Q: The target is an anti-sigma factor antagonist from Actinomadura: MAVMPDASSSGPNLGVDVEQSGPWLTAQLHGELDWATVSTLLERVGPLIAQEVPPQIALDLSGVTFSDSSGINAFIRLWKHASAAGGELVLLRPRPRMAELLTRTGVDRHILVLTMLPV

The starting binder is a nanobody, numbered sequentially along its chain: EVQLVESGGGLVQPGGSLRLSCAASGFTFGELFMSWVRQAPGKGLEWVATINQDGTLKDYVDSVKGRFTISRDNAKKSLYLQMNSLRAEDTAVYYCAKDDFRSPGDLYRGQGTLVTVSS

This is the structural model for those sequences.
Amino acid sequence: MAVMPDASSSGPNLGVDVEQSGPWLTAQLHGELDWATVSTLLERVGPLIAQEVPPQIALDLSGVTFSDSSGINAFIRLWKHASAAGGELVLLRPRPRMAELLTRTGVDRHILVLTMLPV
Amino acid sequence: EVQLVESGGGLVQPGGSLRLSCAASGFTFGELFMSWVRQAPGKGLEWVATINQDGTLKDYVDSVKGRFTISRDNAKKSLYLQMNSLRAEDTAVYYCAKDDFRSPGDLYRGQGTLVTVSS
């Protein structure tokens, strides 16, 4: 899967690198998720959900250093999109701060959070 | 200045219903997750329910599932909790809360509204 590595493909503080890992398309996120960067995530991952039948999408959060409520809500939006298309979306390797936010918002009770993808 | 003002509490018999309201001001209400928390006499705060920005994700503590419904009206900057089939253990001060995502465990909440369920 090709990645758009220039500044126009990622917001000022967010990069998204996509790769195939077995049956999973994994979007590796780097940087911060906020109102200014969330559109980059949605624009990069949304089409992947539409291309796959069924979509199996992983968001690798190991490089995410900050998120506000916009970022957390973007995970919900993508998850609902993948679910509506008959697929699934999981969250990988959130750092401790992100894991706390996922718990405080209830997201980790609805979206599967993993340390490694199933084989 | 951020303000959250809860209302709608009162005395009700077991099996009864109440609808709590929360009027919000001083922040962009539609951009945040909102929650209800409660504190029973002599107890700590208990999370009750959370709703995302557009209501596409709602989560509840197990003890209230099927009986309580969280909702919001972003145009009116208002959060609601419809409480049905009330039980004595629901007796508590109920607080509307926003999470500012700034510190672990920090929630901004209003003054609360008392719900008393007594036979």

Where does it sit?

A: On a mostly helical site, where the target's nonpolar I72, I76 and L101 lie among polar S69 and N73 and basic K80, R97, R104 and R109. All structures and binding outcomes here are computer predictions, not measurements.

Q: The first trial is D99→Q in CDR3, where the aspartate forms a salt bridge with target R104. What happens?

A: Predicted binding is greatly reduced, and no reliable pose emerges. Glutamine can hydrogen-bond but is neutral, so the charge probably matters.

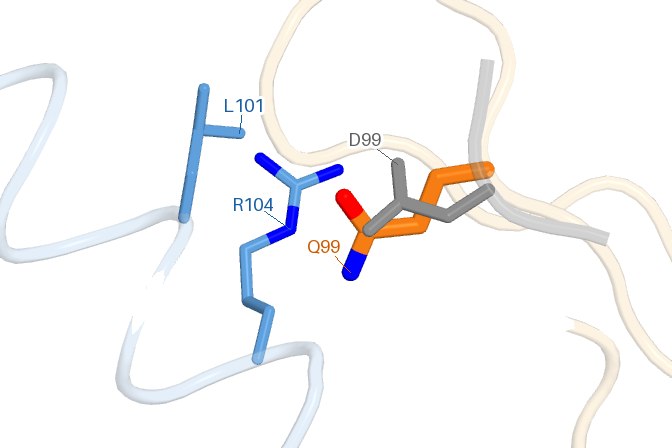
D99→Q overlaid on the starting pose, with the old side chain gray, the new orange, and target L101 and R104 blue. Here and below, any dashes link polar atoms that lie close in one sampled model; the text follows the consensus of the predictions, so the two can differ.

Q: What about T56→D in CDR2? The threonine rests against target K80 and hydrogen-bonds to it through the backbone.

A: This is a far better predicted binder and becomes the parent, the design that further edits build on. D56 keeps both contacts, while binder D54 gains a hydrogen bond to target N73 and a salt bridge with R77. Extra negative charge plausibly suits this basic patch.

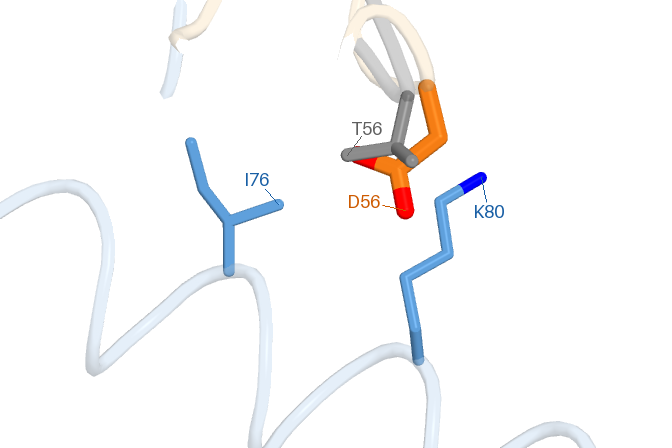
T56→D beside target I76 and K80.

Q: And N52→R, D54→T and L57→V together? On the target, N52 contacts N73 and I76, D54 engages N73 and R77, and L57 lies against I76 and H110.

A: They are expected to reduce affinity sharply. Without a dependable pose, the contacts cannot show which edit is responsible.

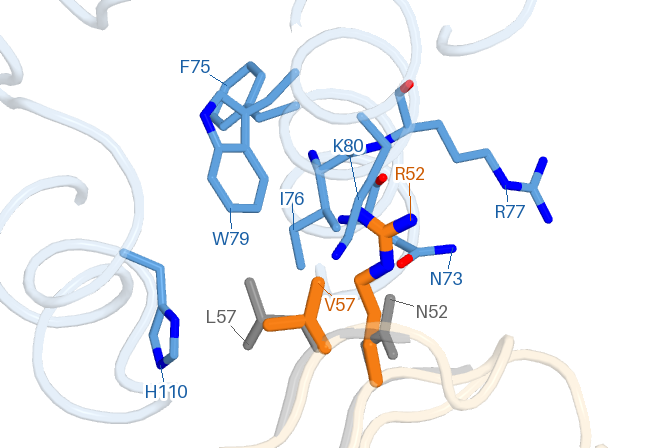
L57→V and N52→R overlaid on the parent's pose, near target N73, I76 and H110.

Q: CDR3's F101 nestles among target D68, S69, I72, L101, R104 and T105, with a backbone hydrogen bond to R97. How does F101→R fare?

A: It is a much poorer predicted binder. The arginine bonds to R97's backbone and touches L101, but its charge sits close to R97 and R104. Binder R102 gains a salt bridge with target D34, while binder E31 loses its bond to S69. Repulsion and lost aromatic packing likely dominate.

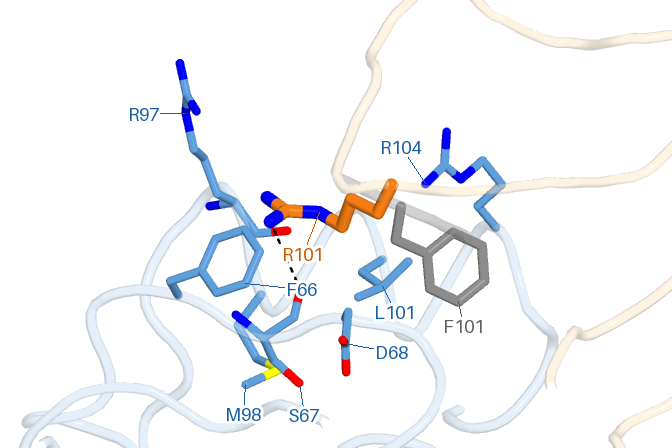
F101→R among target D68, R97, L101 and R104.

Q: Next come E31→T, D56→L and G105→P. CDR1's E31 makes a backbone hydrogen bond to target S69, D56 meets target K80, and CDR3's G105 has no lasting contact.

A: Predicted binding is improved, making this the new parent. T31 keeps its bond, L56 lies along target R77 and K80, and P105 meets target R104. Binder L57 also reaches target V107, and binder R102's backbone bonds to R104. Added packing may explain the gain, though no single edit can be credited.

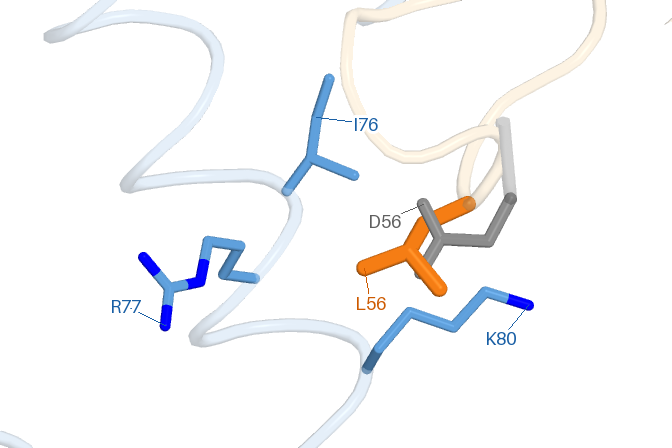
D56→L beside target I76, R77 and K80.

Q: CDR1's F33 covers target S69, I72, I76 and T105. What does F33→T do?

A: Expected affinity drops steeply. Threonine only grazes T105, and binder Q53 loses its bond to S69's backbone. The small side chain apparently cannot span this patch.

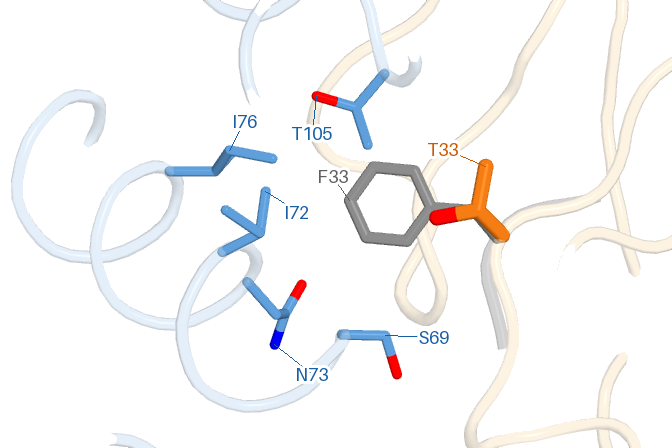
F33→T facing target S69, I72, I76 and T105.

Q: And Q53→Y? This CDR2 glutamine hydrogen-bonds to target S69's side chain and backbone, and leans on N73.

A: Predicted binding is essentially unchanged, so the parent stays. Tyrosine touches and hydrogen-bonds to target S69, S70 and N73, and binder F33 reaches N73. However, binder T31 and D54 lose their hydrogen bonds, so gains and losses may cancel.

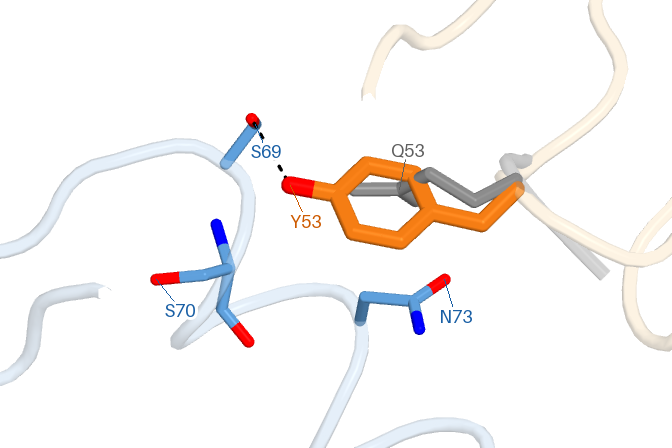
Q53→Y beside target S69, S70 and N73.

Q: What of T31→R, D54→G and S103→D? T31 bonds to target S69, D54 to target N73, and CDR3's S103 just brushes target R97.

A: The variant is a far poorer predicted binder and cannot be placed reliably. Removing D54's side chain or bringing arginine toward a basic site could contribute.

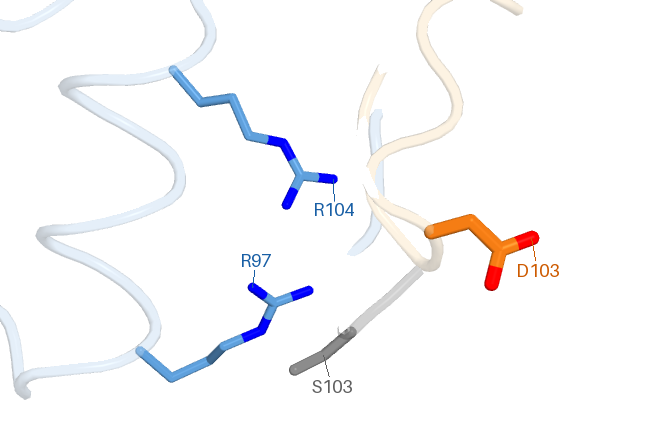
S103→D overlaid on the parent's pose, near target R97 and R104.

Q: Suppose the edits are N52→S, D54→P and D99→L. The first two positions hydrogen-bond to target N73, and the third pairs with target R104.

A: Predicted binding is heavily reduced, with no trustworthy pose. That fits the earlier result at D99, although the CDR2 edits may also hurt.

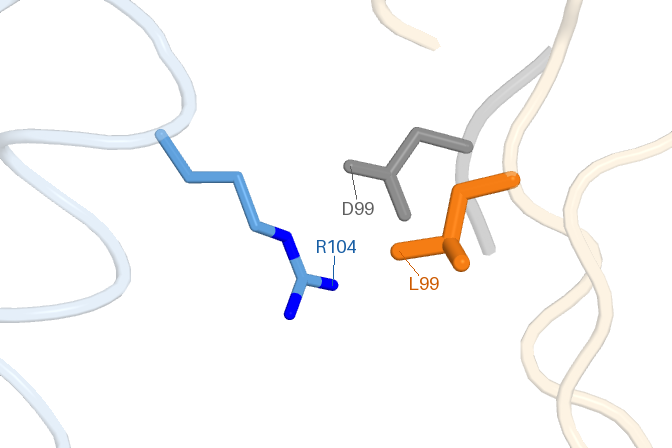
D99→L overlaid on the parent's pose, beside target R104.

Q: How about F33→S, replacing the ring over target I72 and I76?

A: This is expected to reduce affinity greatly, and the pose is uncertain. As with threonine, a small polar residue seems unable to replace the broad nonpolar surface.

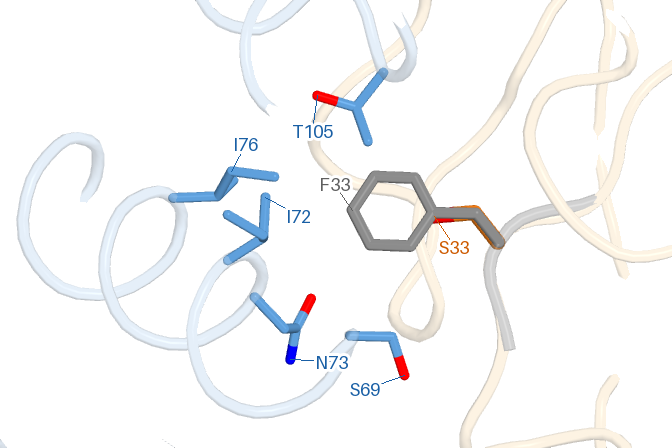
F33→S overlaid on the parent's pose, near target I72, I76 and T105.

Q: Another trial combines Q53→G, L56→D and R102→P. Their respective target partners are S69 and N73, then R77 and K80, then R104.

A: It yields a much poorer predicted binder. G53 scarcely reaches N73, D56 retains only K80, and P102 meets target F66. Binder L57 loses target V107, and binder F101 loses its bond to R97. An earlier parent accommodates D56, so the other edits may matter more.

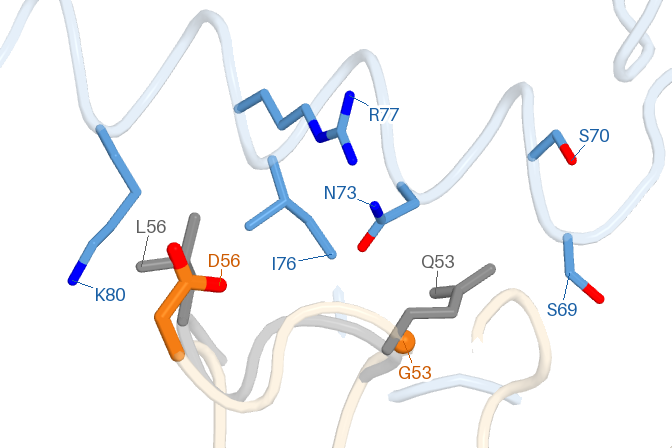
L56→D and Q53→G near target S69, N73, R77 and K80.

Q: What follows from F33→E, N52→M and S103→Q? F33 covers the target's I72 patch, N52 bonds to target N73, and S103 skims target R97.

A: Predicted binding falls a long way, and no convincing pose remains. Placing a charge against nonpolar residues is a plausible cause, though this trial does not isolate it.

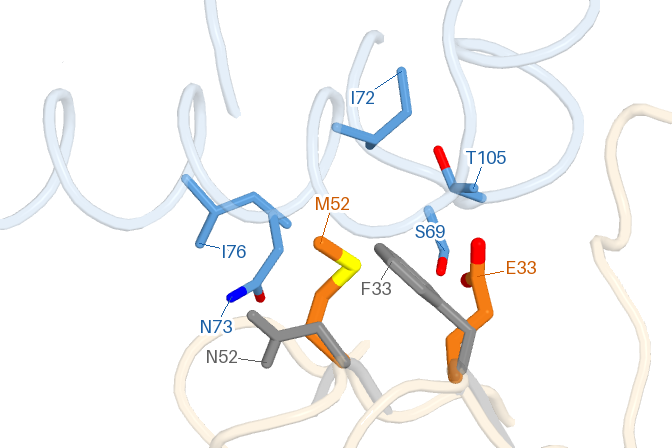
F33→E and N52→M overlaid on the parent's pose, near target I72, N73 and I76.

Q: And Q53→K, L56→D and D59→H? Q53 meets target S69 and N73, and L56 target R77 and K80. CDR2's D59 forms a salt bridge with target R109, bonds to H110 and touches G106.

A: Expected affinity is much lower, and the binder's placement is unresolved. Losing the salt bridge while adding lysine near a basic surface may be costly.

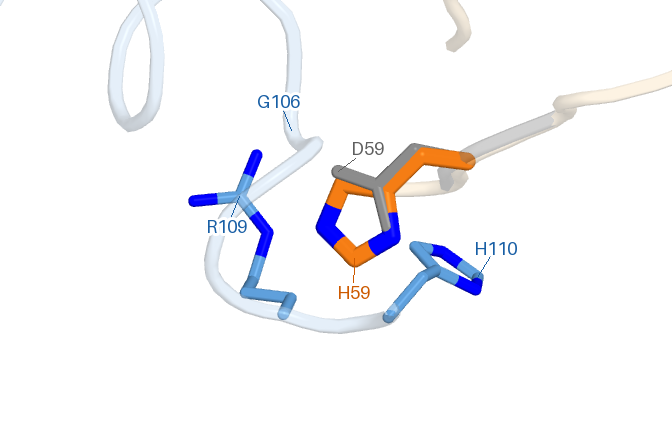
D59→H overlaid on the parent's pose, beside target G106, R109 and H110.

Q: Binder S103 hardly reaches target R97. What does S103→W change?

A: Predicted binding is reduced. Tryptophan does settle against R97, but binder R102 loses its backbone bond to target R104, perhaps because the bulky ring disturbs the loop.

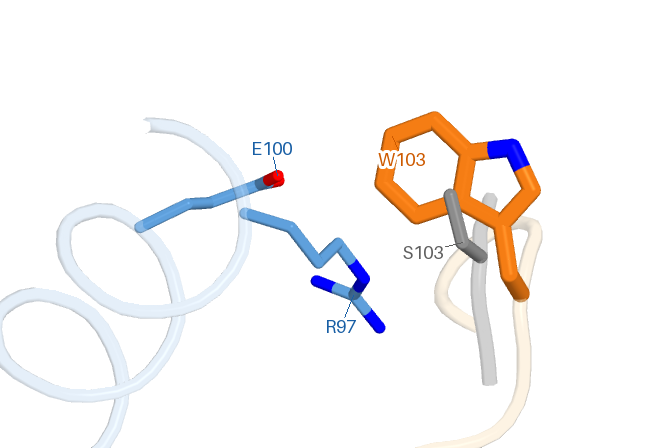
S103→W beside target R97 and E100.

Q: Consider L32→I, D59→Q and F101→L. CDR1's L32 grazes target S69, D59 engages target R109 and H110, and F101 sits among target I72, L101 and their neighbors.

A: This is a far poorer predicted binder. I32 still grazes S69, Q59 contacts only target G106, and the new leucine loses target L101 and R97. Binder F33 loses target I76, while binder R102 trades its R104 bond for a salt bridge with target D68. Lost charge pairing and reduced packing probably both contribute.

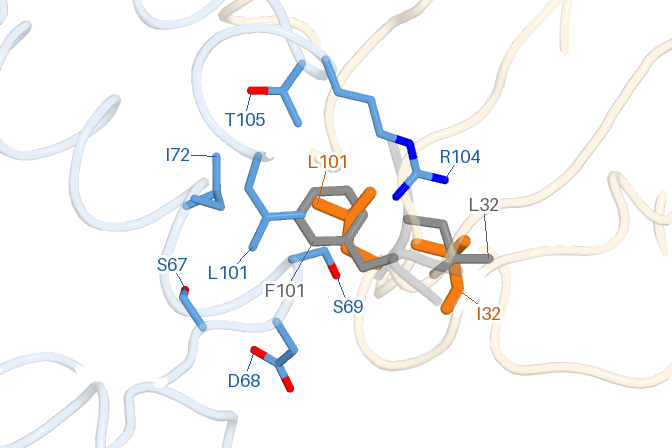
F101→L and L32→I near target S69, I72, L101 and T105.

Q: What about F101→D alone, replacing the ring against target D68, S69, I72, L101 and T105?

A: The edit is expected to reduce affinity severely. Aspartate hydrogen-bonds to S69 and stays beside acidic D68, but gives up the other contacts. With either charge faring badly, this position appears to need nonpolar bulk.

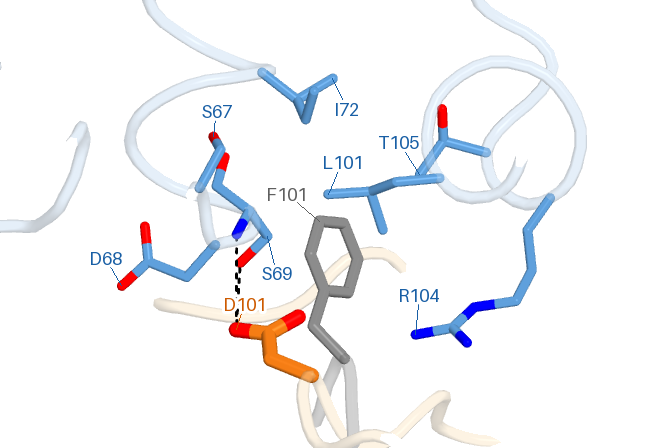
F101→D among target D68, S69, I72 and L101.

Q: And Q53→G, D54→N and L56→S, in the CDR2 stretch that meets target S69, N73, R77 and K80?

A: Predicted binding is strongly reduced, and the binder shifts position. G53 makes no stable contact, N54 bonds to target R104's backbone, and S56 brushes target T105. Binder T31 and N52 lose their hydrogen bonds, and binder L57 leaves V107. Together, the replaced residues may help orient the nanobody.

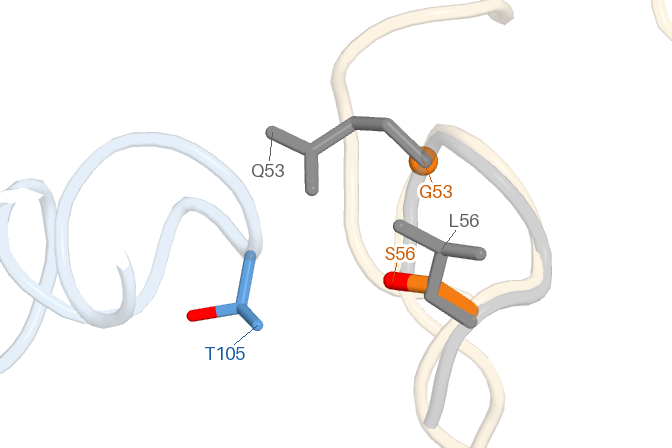
L56→S and Q53→G with target T105, the parent overlaid on the new pose.

Q: Which design ranks highest overall?

A: The one carrying E31→T, T56→L (by way of aspartate) and G105→P, a far better predicted binder than the start, with a confidently modelled interface: EVQLVESGGGLVQPGGSLRLSCAASGFTFGTLFMSWVRQAPGKGLEWVATINQDGLLKDYVDSVKGRFTISRDNAKKSLYLQMNSLRAEDTAVYYCAKDDFRSPPDLYRGQGTLVTVSS

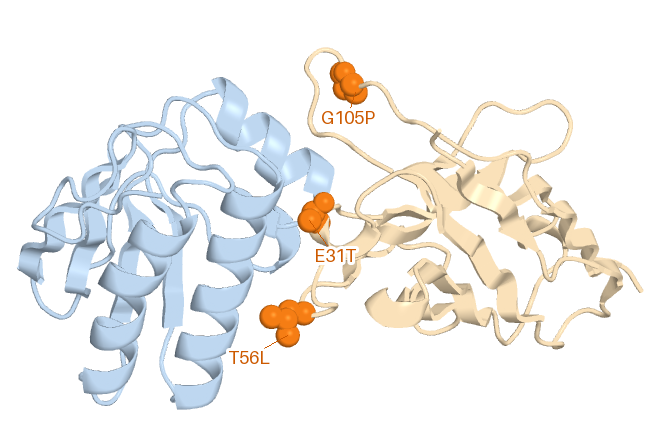
The whole complex, with the target pale blue, the binder pale orange and side chains that differ from the start as orange spheres.

Q: So what does this target want from a binder?

A: The predictions favor large aromatic side chains at binder positions 33 and 101, covering the target's I72, I76, L101 and T105. They also favor acids facing its arginines: D99 opposite R104 and, on evidence from combined edits only, D59 opposite R109.

In the best predicted design, binder N52, Q53 and D54 hydrogen-bond to target S69 or N73, with tyrosine tolerated at 53, while binder L56, L57 and P105 add packing. The predictions disfavor small polar residues at 33, charge at 101, a neutral replacement at 99, tryptophan at 103, and stripping several CDR2 contacts at once.